A phenylalanine on one strand of the target, an Ig-like domain-containing protein from Spirosoma, is the landmark of the site where the starting nanobody sits. Because every structure and outcome here is computed rather than measured, each statement about binding is a prediction.

Target sequence: MLVSLNSLPQRTLAQAIADPPVQFTILADGKPVGPTSKVPISSQTITLTCQLTPEAHRQHPELDSNVIIKNAVINRVRGTTRVGFLNWSGSGNDLSIAFAPAEAPGDRYIIQLEDARIQYKNGTSMRLQKPIFYTISFRD

Starting nanobody: QVQLVESGGGLVRTGGSLRLSCAASGSISSILAVKWYRQAPGLQREWIATIFSSGNTMYASSVEGRFTGSRENEETVYLYLNNLEPEDTAVYYCEVVDRRTRESYWGQGTQVTVSS

Numbering is sequential along each chain, not an antibody scheme. The landmark, target Phe85, meets binder Met58, Tyr59 and Glu64, while the binder's CDR3 reaches the target loop around Gln44. Each trial edits the parent sequence, the best binder so far, and is compared with it.

## Trial 1

F52Y adds a hydroxyl to a CDR2 ring that rests against target Leu86, Ala98, Phe99 and Ala100. The variant is predicted to bind much more tightly and becomes the parent sequence. Tyr52 keeps these contacts except Ala98 and shows no new hydrogen bond, so the contacts do not explain the gain.

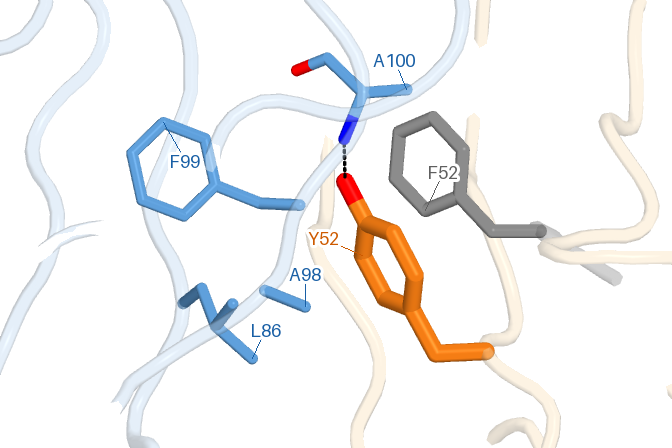
F52Y beside target Leu86, Ala98, Phe99 and Ala100, with the old side chain gray, the new one orange and the target's residues blue. Throughout, dashed lines are the polar contacts of just the one model drawn; the text counts only contacts that most of the models share.

## Trial 2

L32G+K35R+T50N+T57F spans CDR1 and CDR2. Binder Leu32 touches target Ala100, Lys35 forms a salt bridge with target Glu103, Thr50 grazes that glutamate, and Thr57 skims target Phe85 and Leu86. The variant underperforms badly in silico. It has no reliable placement, and the loss cannot be assigned to one edit.

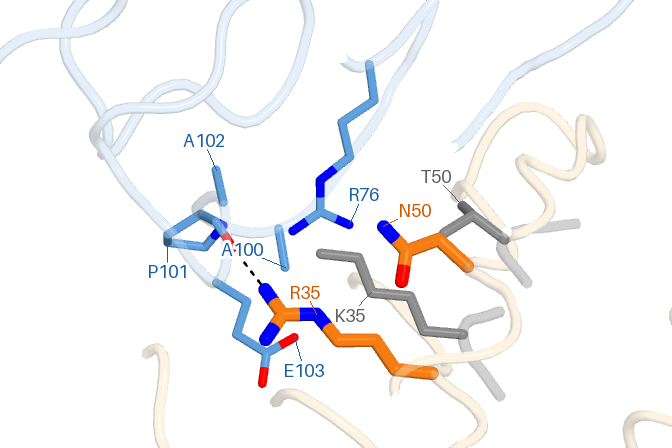
K35R and T50N near target Arg76, Ala100, Pro101 and Glu103.

## Trial 3

Y52L puts a branched aliphatic side chain where the tyrosine meets target Leu86, Phe99 and Ala100. The predicted effect is strongly negative. No convincing complex emerges, which suggests that hydrophobicity alone cannot replace the flat ring and its hydroxyl.

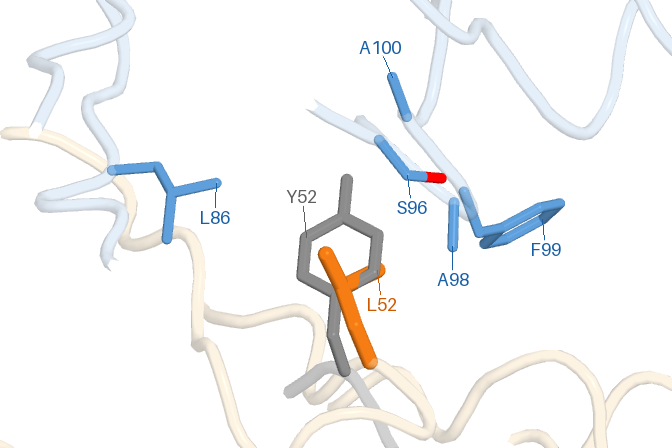
Y52L beside target Leu86, Ala98, Phe99 and Ala100.

## Trial 4

S29A+Y52I+T57F+M58F alters binder Tyr52 and Thr57 again, along with Ser29, which has no lasting contact, and Met58, which lies against target Ile74, Phe85, Leu86 and Tyr109. This combination comes out far behind in the prediction. Its binding mode is unresolved; losing the tyrosine may suffice, as with leucine, but no edit is isolated.

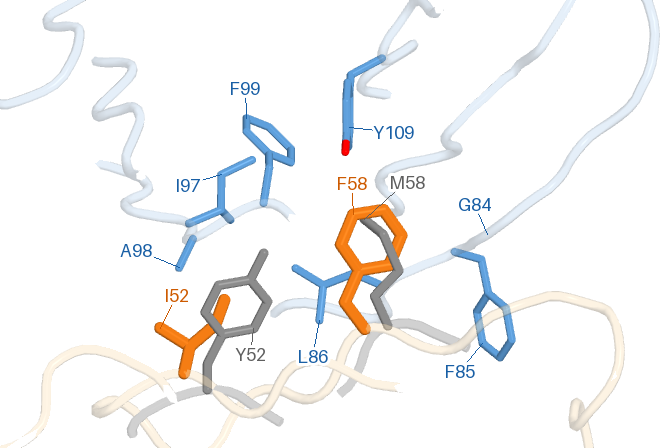
M58F and Y52I near target Phe85, Leu86, Phe99 and Tyr109.

## Trial 5

L32I+Y52W+T57A+M58G reshapes the binder leucine beside target Ala100, enlarges the ring beside target Phe99, and trims the threonine and methionine beside target Phe85 and Leu86. The modelled interface deteriorates sharply, leaving no trustworthy pose. Tryptophan may be too bulky, or glycine may leave a hydrophobic patch uncovered.

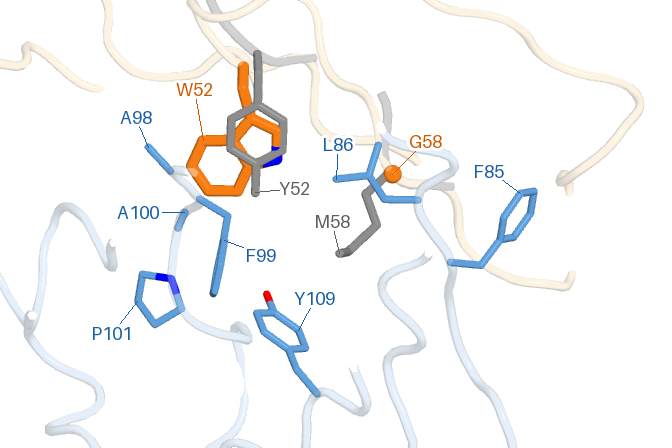
Y52W and M58G, with the variant laid onto the earlier design's pose, near target Phe85, Leu86, Phe99 and Tyr109.

## Trial 6

In N56I+T57V+Y59R+V97P, binder Asn56 touches target Leu86, Thr57 lies at the interface's edge, and Val97 in CDR3 has no steady partner. Binder Tyr59 rests against target Phe85, and their backbones share a hydrogen bond. Binding is predicted to be far weaker. The variant cannot be placed with confidence, perhaps because arginine removes the aromatic pairing or proline distorts the base of CDR3.

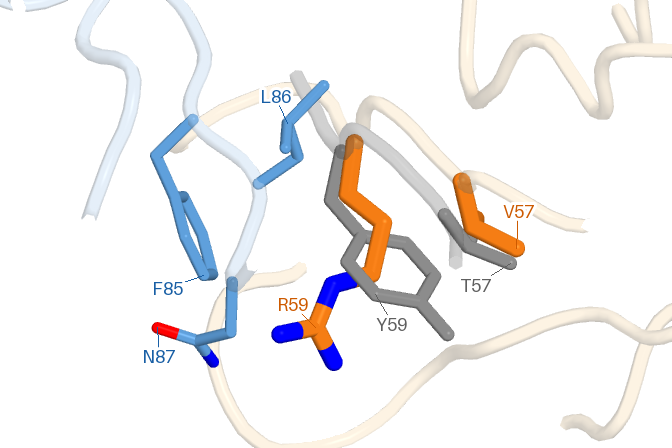
Y59R and T57V beside target Phe85, Leu86 and Asn87.

## Trial 7

L32F+S54N+N56Q+T57I enlarges four binder residues. Leu32 touches only target Ala100, Ser54 has no regular partner, Asn56 meets target Leu86, and Thr57 brushes target Phe85 and Leu86. The variant outperforms the parent sequence in silico, and all four edits are carried forward.

Phe32 spreads across target Gln44, Phe99, Ala100 and Pro101. Gln56 touches target Leu86 and Ile97 and hydrogen-bonds to the backbone of Ser96 and Ala98, while binder Asn54 and Ile57 make only glancing contact. The broader ring and longer amide plausibly help, though neither is tested alone.

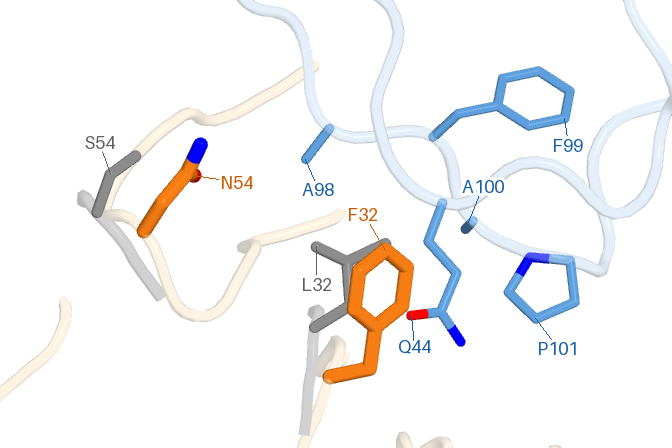
L32F and S54N, with the old binder laid onto the new pose, near target Gln44, Ala98, Phe99, Ala100 and Pro101.

## Trial 8

K35Y+Y52D+N54R+R102Q involves all three CDRs. In this parent sequence, Lys35 lacks a steady partner, Tyr52 covers target Ala98 to Ala100 and hydrogen-bonds to target Glu103, and Asn54 grazes target Ala98. Binder Arg102 bonds to the backbone of target Ser42 and touches Gln44 and Pro101. The predicted effect is large and negative.

The pose shifts. Tyr35 and Arg54 find backbone hydrogen bonds to target Phe99 and Ser96, respectively, but Asp52 and Gln102 make only faint contact, and binder Phe32 loses most of its partners. A small, charged aspartate probably suits the nonpolar patch poorly.

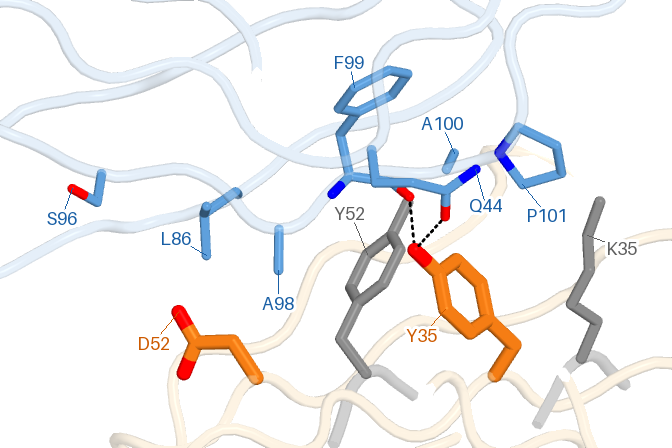
Y52D and K35Y near target Leu86, Ser96, Ala98, Phe99 and Pro101.

## Trial 9

R102K keeps the positive charge of the CDR3 residue that bonds to the backbone of target Ser42 and touches Gln44 and Pro101. Predicted binding is essentially unchanged, and the parent sequence keeps arginine. Lys102 retains the hydrogen bond but not the packing, and binder Tyr37 gains a bond to target Glu103. Either long, basic donor seems adequate here.

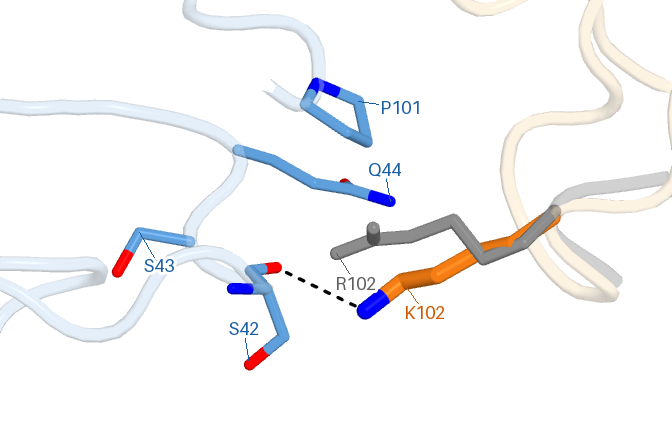
R102K beside target Ser42, Ser43, Gln44 and Pro101.

## Trial 10

M58R introduces a charge where the binder's methionine lies among target Arg76, Phe85, Leu86 and Tyr109. The variant is predicted to bind far more weakly. No dependable pose is found, probably because arginine would bury a positive charge in a mostly hydrophobic patch, next to the target's own arginine.

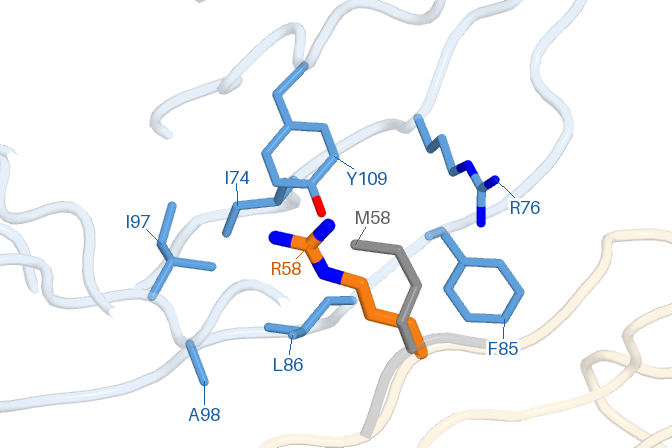
M58R, with the variant laid onto the earlier design's pose, near target Ile74, Arg76, Phe85, Leu86 and Tyr109.

## Trial 11

Q56H+R99N replaces binder Gln56, which bonds to the backbone of target Ser96 and Ala98, and binder Arg99, whose backbone bonds to target Gln44. The pair falls far behind in the prediction. His56 touches target Leu86 and Trp88 without those hydrogen bonds, Asn99 hardly reaches target Gln44, and binder Phe32 loses two partners. The lost polar anchors are a likely cause.

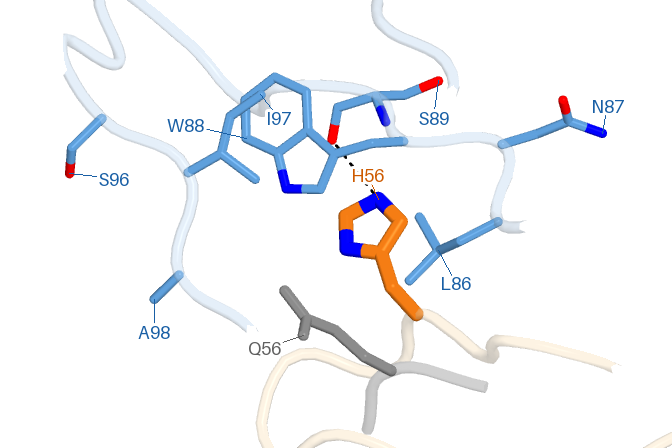
Q56H near target Leu86, Trp88, Ser96 and Ala98.

## Trial 12

F32V+K35P+Y52F+I57T alters the two binder rings that cover target Phe99 and Ala100, together with the unengaged Lys35 and peripheral Ile57. The modelled interface deteriorates severely. Val32 only skims target Gln44 and Phe99, Phe52 lacks the bond to target Glu103, and binder Gln56 loses its bond to target Ala98. Pro35 and Thr57 add no contacts. Undoing the favorable edit of trial 1 probably contributes.

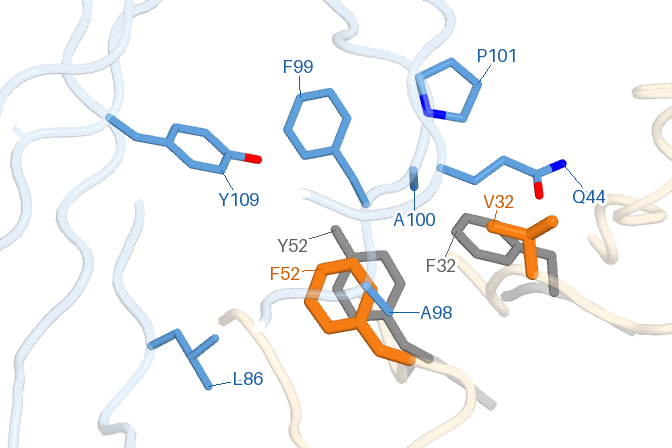
Y52F and F32V near target Gln44, Ala98, Phe99, Ala100 and Pro101.

## Trial 13

Q56I+R99F puts hydrophobic side chains at the binder positions that hydrogen-bond to target Ser96 and Ala98 and to target Gln44. In silico, the variant underperforms by a wide margin. Its placement is uncertain; isoleucine cannot supply the glutamine's side-chain bonds, though the phenylalanine may also matter.

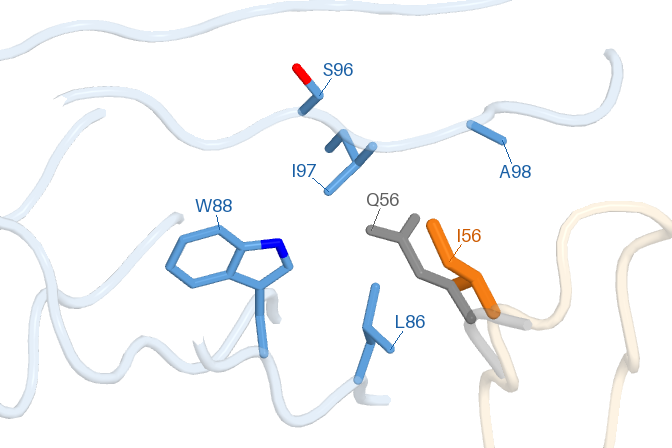
Q56I near target Leu86, Trp88, Ser96 and Ala98.

## Trial 14

N54F+Y59F changes binder Asn54, in light contact with target Ala98, and Tyr59, paired with target Phe85. The predicted effect is negative. Phe59 preserves the packing and backbone bond, and Phe54 reaches target Thr45. However, binder Phe32, Tyr52 and Gln56 each lose an interaction, suggesting that neighboring residues seat less well.

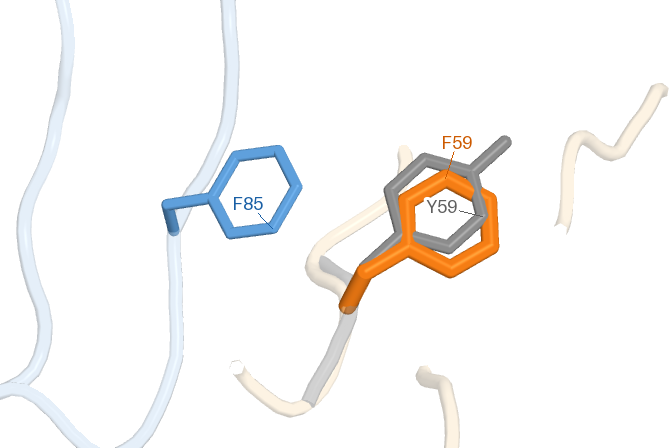
Y59F beside target Phe85.

## Trial 15

V34T+N54R replaces Val34 in CDR1, which has no persistent target contact, and Asn54, which grazes target Ala98. The modelled interface improves, and both edits enter the parent sequence. Thr34 remains unengaged, while Arg54 hydrogen-bonds to target Thr45. Binder Arg102 adds bonds to the backbone of target Ile41 and Ser43, although binder Phe32 and Tyr52 lose some packing.

The added polar links may explain the gain, but an indirect effect of Thr34 is possible. Arg54 also appeared in trial 8, so its value may depend on the surrounding residues.

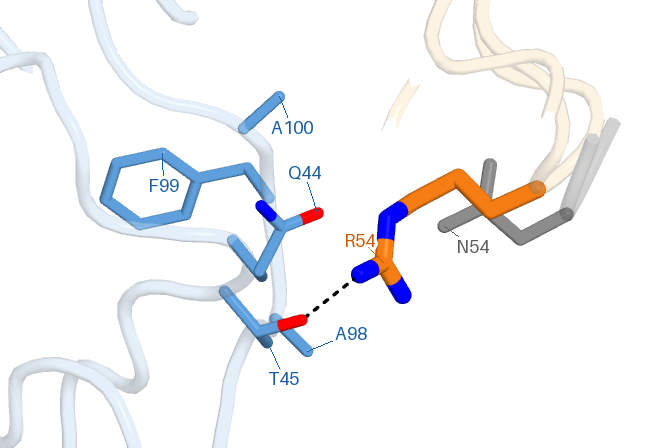
N54R near target Gln44, Thr45 and Ala98.

## Trial 16

F32M+R54K+Q56I+R99Q alters four engaged binder residues. Phe32 touches target Ala100 and Pro101, and Arg54, Gln56 and Arg99 hydrogen-bond to target Thr45, Ala98 and Gln44, respectively. The variant comes out far behind in the prediction. It yields no credible pose, like the other variants carrying Ile56, although that edit is never isolated.

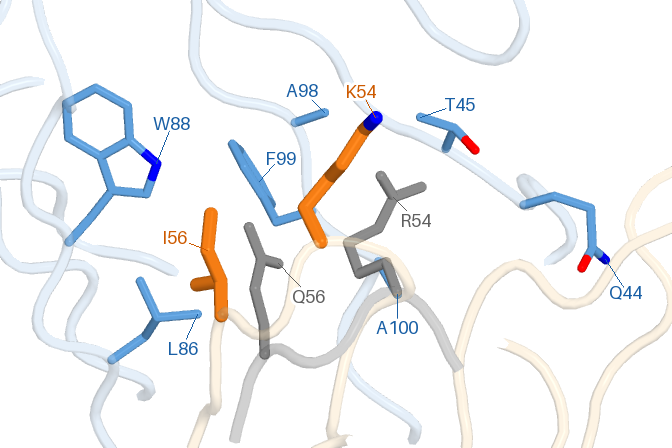
Q56I and R54K near target Thr45, Leu86, Trp88 and Ala98.

## The resulting design

The best design is that of trial 15, which carries L32F+V34T+F52Y+S54R+N56Q+T57I relative to the start. It is predicted to bind much more tightly than the starting nanobody, with a confidently modelled interface.

Final sequence: QVQLVESGGGLVRTGGSLRLSCAASGSISSIFATKWYRQAPGLQREWIATIYSRGQIMYASSVEGRFTGSRENEETVYLYLNNLEPEDTAVYYCEVVDRRTRESYWGQGTQVTVSS

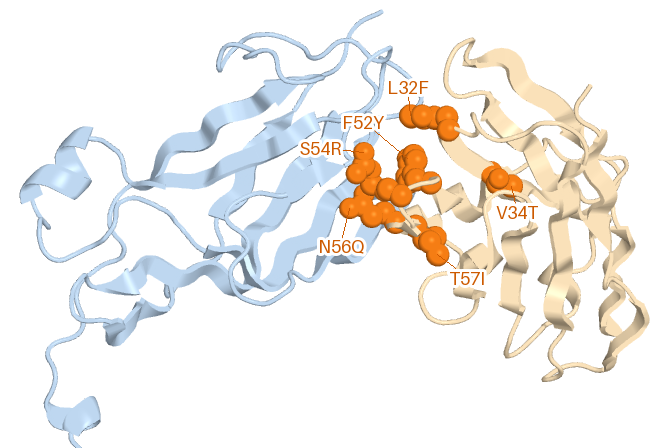
The whole final complex, with the target pale blue, the binder pale orange and the side chains that differ from the start as orange spheres.

Along the target's Arg82 to Leu86 strand, the predictions favor a flexible, nonpolar Met58 on the binder and an aromatic residue at position 59. Binder Tyr59 and Ser61 hydrogen-bond to this strand's backbone, and binder Glu64 forms a salt bridge with target Arg82; positions 61 and 64 remain untested.

Around target Ala100 and Pro101, they favor tyrosine at binder position 52 and, less certainly, phenylalanine at 32. The polar rim appears to suit long hydrogen-bonding side chains on the binder: Gln56 for the backbone of target Ala98, Arg54 for Thr45, Arg99 for Gln44, and arginine or lysine at 102 for Ser42. Binder Lys35 and Thr50 engage target Glu103 in the final model.

The clearest choices to avoid, according to the predictions, are leucine or phenylalanine in place of binder Tyr52 and arginine in place of Met58. Combined edits also argue against giving up the binder's Gln56 or Arg99.